Side-chain edits in a minibinder for an ATP-cone protein

A tyrosine is the only aromatic residue in the site considered here, a largely helical surface of an ATP-cone domain-containing protein from Clostridia. The rest of the site mixes nonpolar side chains with charged and polar ones. Facing it is a 64-residue minibinder that makes contact through two helices.

Target sequence: MKVIKKDGRLQELDLEKIKISILSATNDSKELLNESDVKILVEDINSKMKEVRKNGEDTSSYEISGIVIAILKRDGFSDIIEKYVGYEKQ

Starting binder: SEKAKRQRNIRLLKVIIKKGEQLVKSFERQLAVADGKKAEHDKESIAPMEEVIAEPNEVLAEMQ

Every structure and outcome here is computed, and none rests on a binding measurement. Each variant is built on and compared with the reference, the best design so far, which at first is the starting binder. Edits always refer to binder residues.

1. What happens when V52Y puts a large aromatic ring in the middle of the second helix? The calculation strongly disfavors it. The binder's valine nestles against target K48, G66 and I67, whereas the tyrosine variant has no reliably predicted placement on the target. Glycine lets a neighboring helix approach closely, so the likely trouble is too little room for the ring. Valine stays.

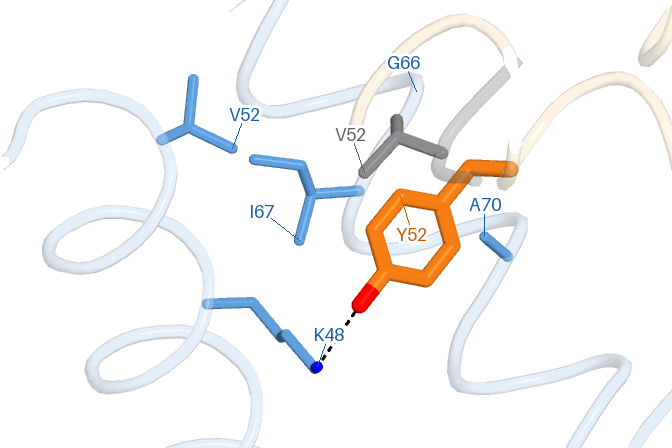
V52Y near target K48, G66 and I67, with the old side chain in gray, the new one in orange and target residues in blue. In every panel, a dashed line is a polar contact in that particular model; the text follows the consensus of the predictions, so the two can differ.

2. How does E55L fare, trading an acid for a nonpolar side chain one turn farther along? It comes out about level with the reference. Glutamate lies against target A70 and K73, and leucine keeps both while also reaching target R74. Other contacts shift, and binder H41 loses its hydrogen bond to target N55. Gains and losses may simply cancel, and the edit is not carried forward.

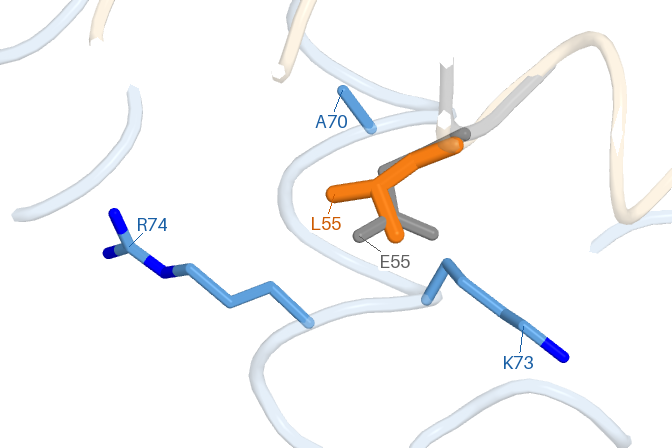
E55L beside target A70, K73 and R74.

3. What does a charge reversal in the second helix, E51K, do? This variant is heavily disfavored. Binder E51 forms a salt bridge with target K48, although it also sits near the target's own E51. With lysine, the complex can no longer be modelled with confidence. The attraction to target K48 appears to matter more than the repulsion from the nearby acid, and the glutamate is retained.

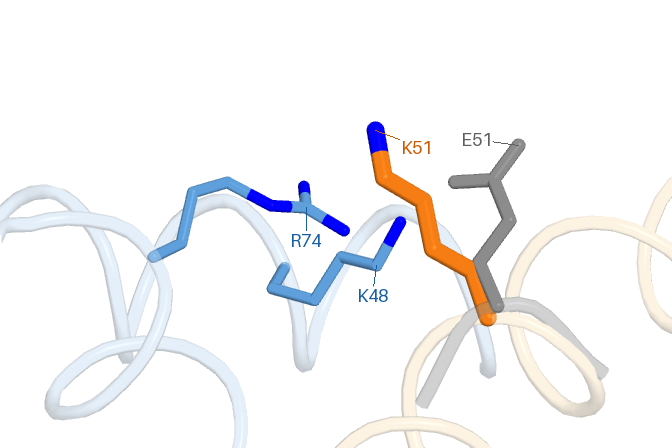
E51K laid onto the reference pose, with target K48 and R74.

4. How does the calculation treat E58Y, an aromatic ring in place of another second-helix acid? It disfavors the edit by a wide margin. Binder E58 both rests against target K73 and pairs with its charge, while the variant's position on the target is uncertain. Tyrosine could lie along a lysine but cannot form a salt bridge, so lost charge, added bulk or both may be responsible.

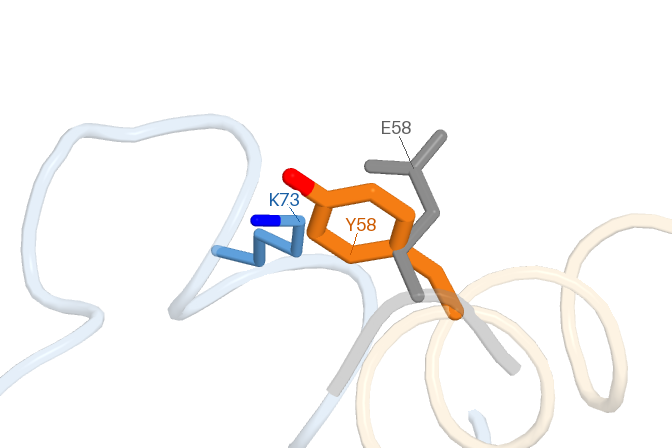
E58Y superimposed on the reference pose, next to target K73.

5. Does it matter if R6K exchanges one positive side chain for another early in the first helix? Yes, the edit is disfavored. Arginine forms a salt bridge with target E82, and although lysine has the same charge, the variant yields no dependable model of the complex. Lysine is shorter and lacks arginine's flat, hydrogen-bonding head, which suggests that charge alone does not describe this position's needs.

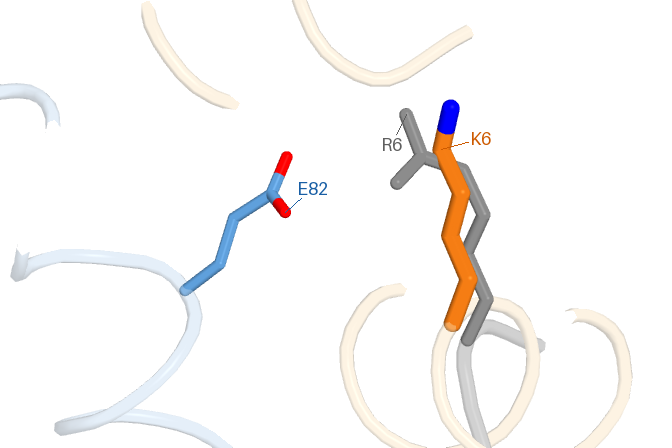
R6K opposite target E82.

6. What follows from L12K, which brings a charge to a nonpolar position in the first helix? The calculation favors it, and this variant becomes the reference. Leucine touches target V85 and K89. Lysine touches target V85 and Q90 and adds hydrogen bonds to the backbone of target G86 and E88, though binder L23 loses contact with target R53. Lysine probably does two jobs, packing with its carbon chain while its amino group reaches carbonyl oxygens exposed at the end of a target helix.

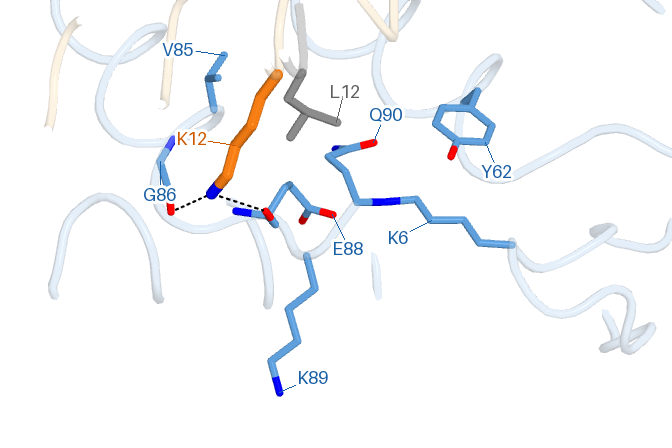
L12K among target V85, G86, E88, K89 and Q90.

7. With K12 in place, what is the effect of turning a first-helix base into an acid through K19E? It is disfavored. Both side chains lie against target Y62, and elsewhere binder P56 slips away from target A70. Lysine's long chain and positive tip may suit the face of an aromatic ring better than a carboxylate does, so an unchanged partner need not mean an equally good interaction.

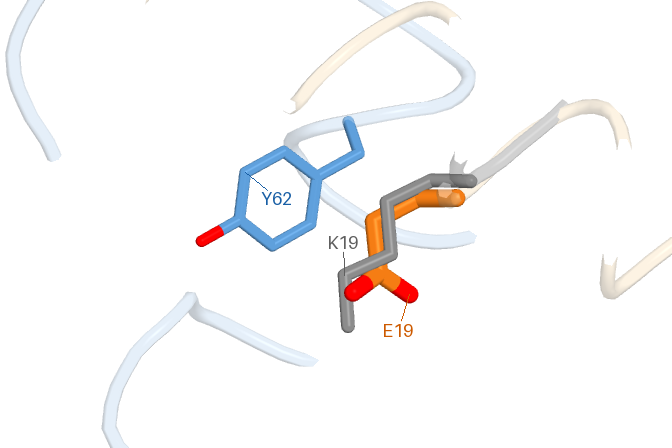
K19E next to target Y62.

8. What about V15R, a long, positive side chain one turn earlier? The calculation disfavors this edit as well. Valine contacts target Y62, and so does arginine, so the contacts do not explain the result. One possibility is that another positive charge is awkward between binder K12 and K19. The reference keeps its valine.

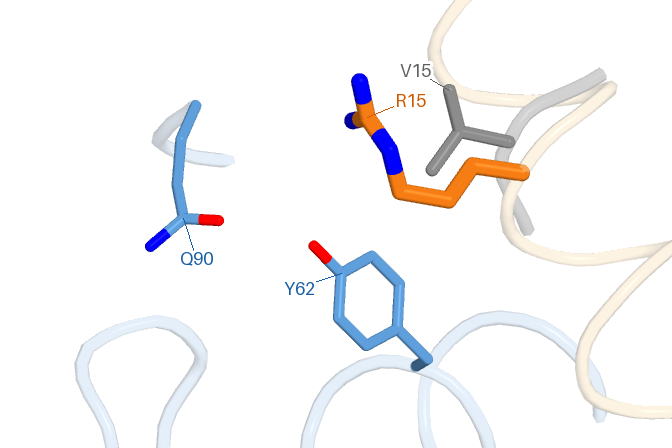
V15R with target Y62 and Q90.

9. How does K12N, which makes position 12 shorter and neutral, compare with the reference? It is strongly disfavored. Lysine spans the gap to the backbone of target G86 and E88 while touching target V85 and Q90, but the asparagine variant finds no convincing placement. Asparagine can donate hydrogen bonds too, yet it probably lacks both lysine's reach and the nonpolar surface that lysine and leucine share.

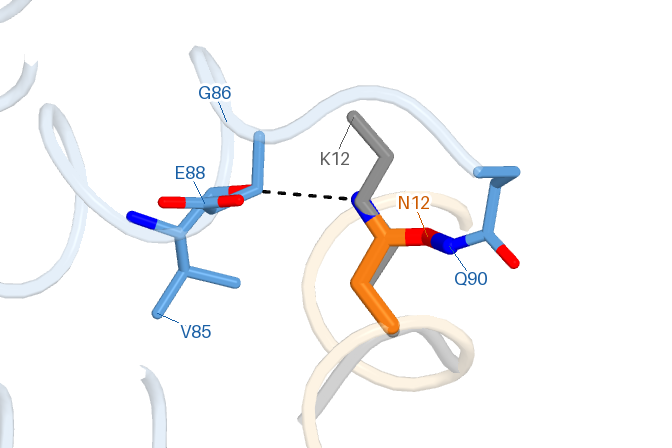
K12N near target V85, G86, E88 and Q90.

10. What does a single added hydroxyl do, as in F27Y on the first helix? The calculation is essentially indifferent. Phenylalanine only grazes target R53, whereas tyrosine hydrogen-bonds to it, and binder L23 regains its contact with that arginine. A surface hydrogen bond has to compete with water, which may be why it brings no clear benefit. F27 remains in the reference.

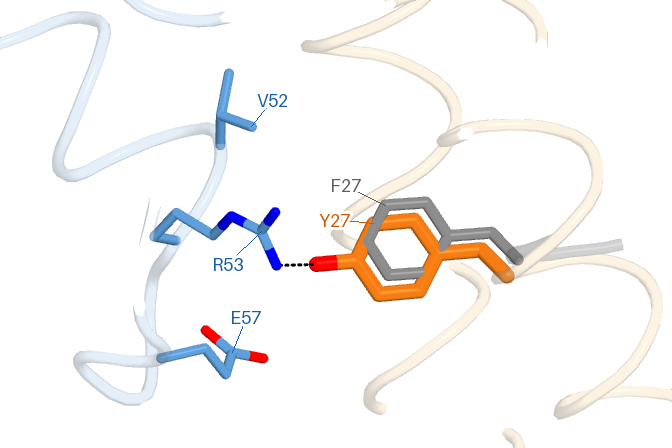
F27Y beside target V52, R53 and E57.

11. How does position 6 respond to an aromatic residue, in R6Y? The variant is disfavored by a large margin. In the reference, arginine leans on target E82 and forms a salt bridge with it. With tyrosine, the arrangement of the two chains becomes uncertain. Because lysine keeps the charge and is also disfavored, side-chain shape may be involved, with a rigid ring fitting especially poorly.

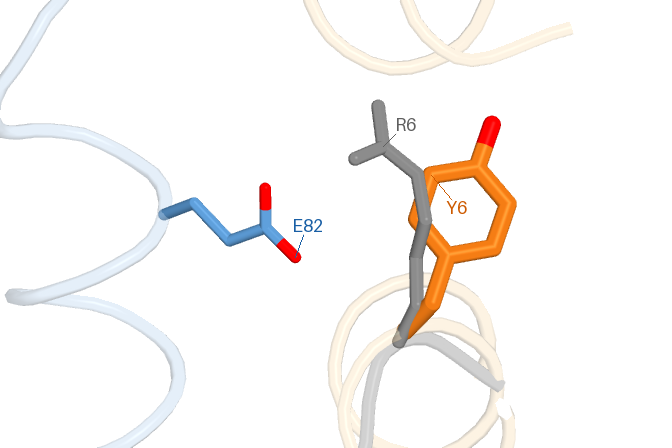
R6Y overlaid on the reference pose, with target E82.

12. What comes of M63Q, a polar side chain of similar length near the binder's end? The calculation strongly disfavors it. Methionine rests against target E82, and no trustworthy pose emerges for the glutamine variant. Even a charged residue has a nonpolar stem, and methionine may cover that surface better than an amide can, although this one contact hardly accounts for so large an effect.

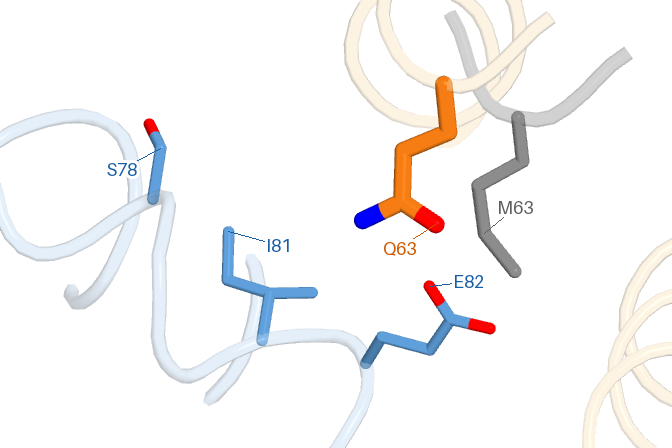
M63Q laid onto the reference pose, near target S78, I81 and E82.

13. What if K19L makes position 19 purely hydrophobic? This edit is heavily disfavored. Lysine lies against target Y62, while the leucine variant cannot be placed with any assurance. Glutamate and leucine are both shorter than lysine and both lack its positive charge. Together they suggest that reach, an attraction between cation and ring, or both matter here.

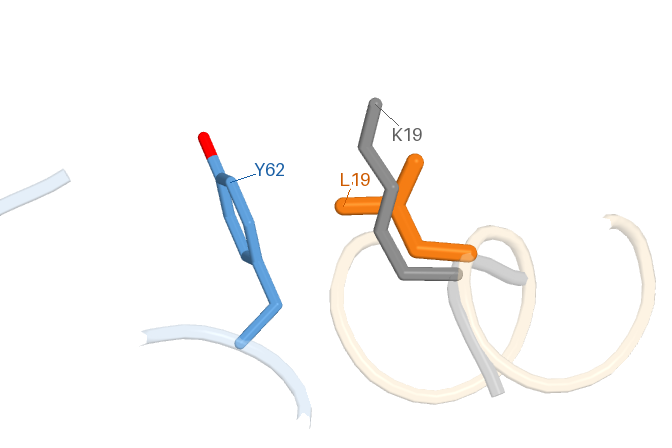
K19L alongside target Y62.

14. What is the result of P56L, which replaces a proline within the second helix? It is strongly favored by the calculation and joins K12 in the new reference. Proline contacts target I69 and A70, while leucine contacts target G66 and I69. Proline lacks the backbone hydrogen a helix needs, so leucine plausibly steadies the helix as well as filling the space over the target's glycine. The interface also shifts more widely. Binder K12 gains a hydrogen bond to the backbone of target V85, binder L23 meets target R53, and binder K38 pairs with target E57, while binder I16 and V52 leave target S65 and G66, respectively.

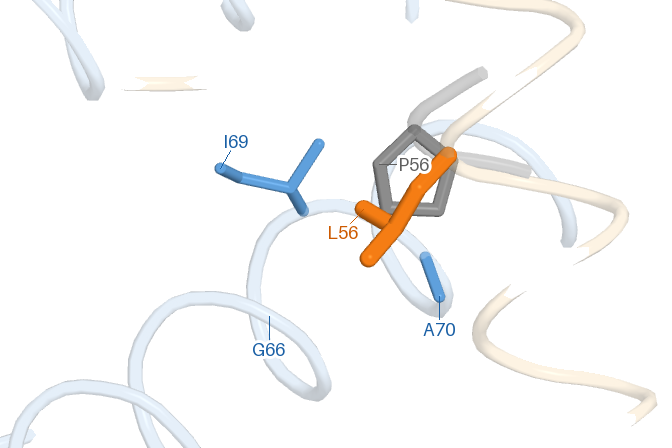
P56L against target G66, I69 and A70.

15. On this new background, how does V15F, a larger nonpolar side chain, perform? It is neither favored nor disfavored. Phenylalanine contacts target Y62 just as valine does, and binder D42 no longer sits near the like-charged target E57. Set beside V15R, this suggests that the position tolerates bulk more readily than positive charge. With no clear gain, valine stays.

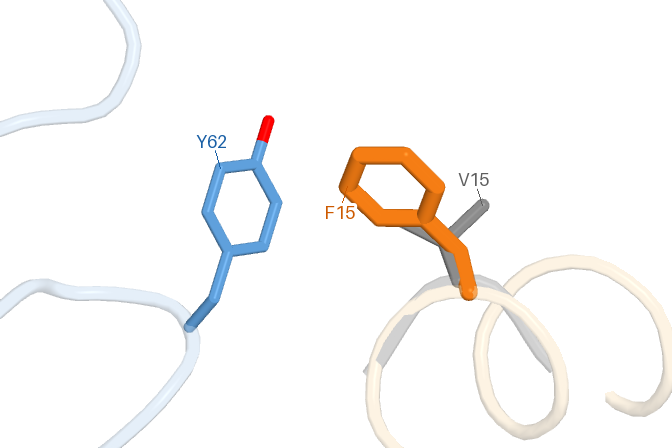
V15F facing target Y62.

16. What does L23P do in the first helix? The calculation disfavors it sharply. Leucine rests on target R53, but proline makes no lasting contact with the target. A few contacts appear elsewhere, while binder K12 loses its hydrogen bond to target V85, binder F27 leaves target V52, and binder K38 loses its salt bridge. Changes so widespread are consistent with proline distorting the helix.

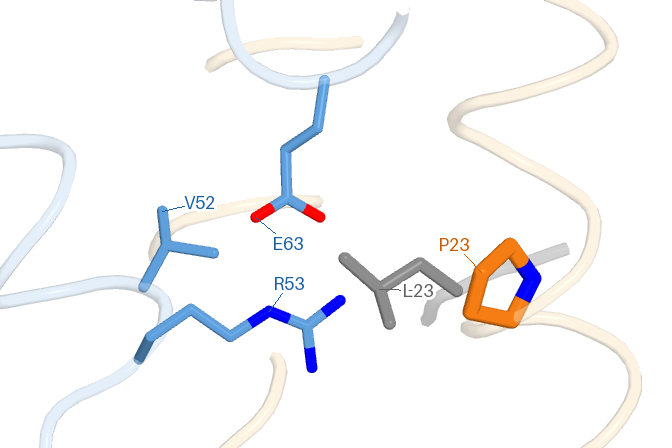
L23P with target V52, R53 and E63.

17. And what of L23W, the largest side chain at the same position? It too is strongly disfavored. Tryptophan keeps the contact with target R53 and adds target V52, and some contacts form along the second helix. However, binder F27, K38 and H41 lose their contacts with target V52, E57 and K54, respectively. The ring probably displaces its neighbors, so touching more of the target need not help.

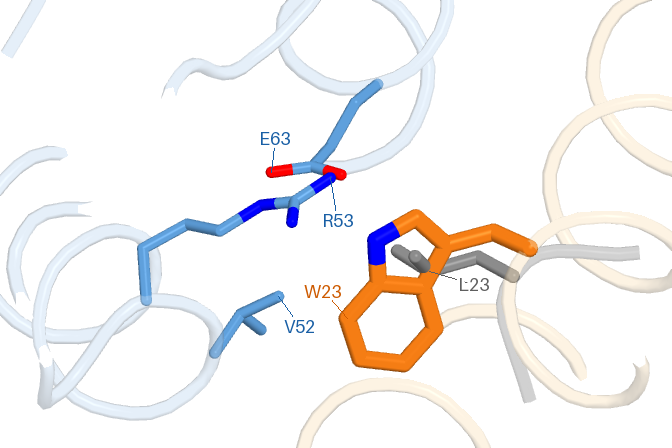
L23W with target V52, R53 and E63.

18. How does H41N fare, swapping a ring for a small amide early in the second helix? The calculation favors it, and it is carried forward with K12 and L56. Histidine lies against target K54 and N55 in a loop. Asparagine keeps both contacts and adds a hydrogen bond to target N55. Histidine makes such a bond in the starting binder but not in the design edited here, so the compact amide may better match the present geometry.

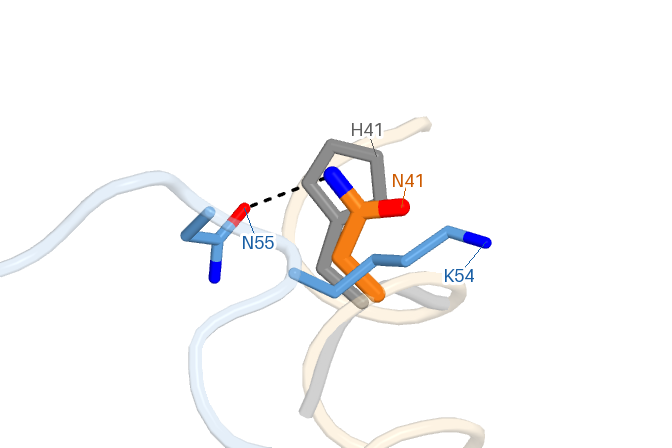
H41N beside target K54 and N55.

19. What happens when R6Q makes position 6 neutral but keeps it polar? The calculation shows no real preference, and the reference keeps arginine. Glutamine only brushes target E82, giving up arginine's salt bridge, and binder M63 also loses contact with that residue. The salt bridge therefore seems dispensable, at least in this background. The contacts do not explain why glutamine is tolerated when lysine and tyrosine, tried on earlier references, are not.

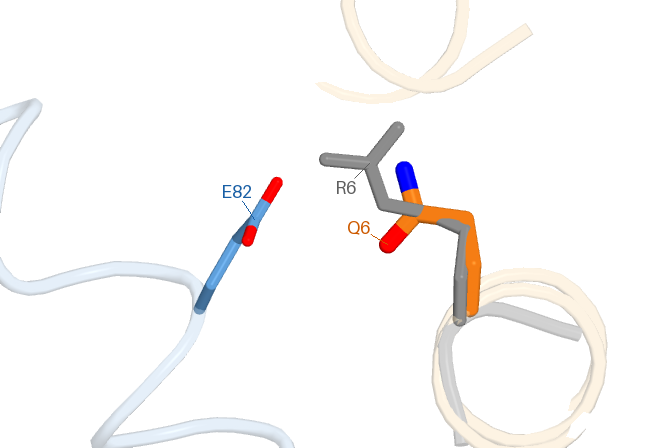
R6Q near target E82.

The best design overall is variant 18, which combines L12K, H41N and P56L. It is strongly favored over the starting binder, and its interface is predicted with confidence.

Final binder: SEKAKRQRNIRKLKVIIKKGEQLVKSFERQLAVADGKKAENDKESIAPMEEVIAELNEVLAEMQ

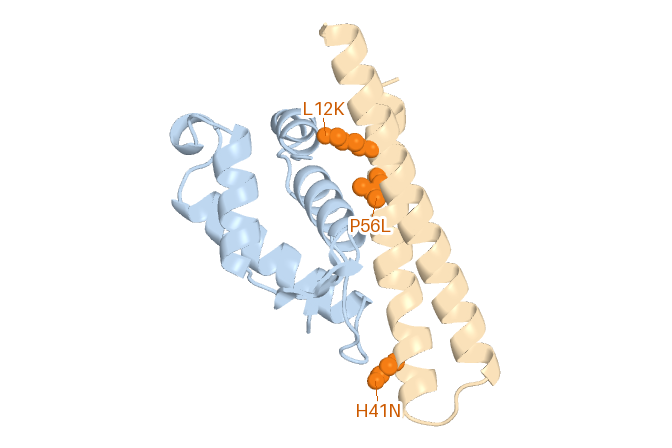
The final complex, with the target in pale blue, the binder in pale orange and the side chains from L12K, H41N and P56L as orange spheres.

The predictions favor a binder whose second helix lays aliphatic side chains along the target's nonpolar stretch. Binder V52, L56 and V59 together cover target G66, I67, I69, A70 and I81, with a compact residue preferred at 52 and leucine much preferred to proline at 56. Acids border this patch: binder E51 pairs with target K48, and binder E62 with target K73. Glutamate is also favored over tyrosine at binder position 58, and methionine over glutamine at 63. At the target's loop, a small amide at binder position 41 supplies a hydrogen bond to target N55.

On the binder's first helix, the predictions favor lysine at 12 to reach the target backbone around V85, lysine at 19 and a nonpolar residue at 15 against target Y62, and leucine at 23 against target R53. Position 6 accepts arginine or glutamine. The changes to avoid in the binder are proline at 23 or 56, large rings at 6, 23, 52 or 58, charge reversal at 19 or 51, arginine at 15, lysine at 6, and shorter side chains at 12 or 19.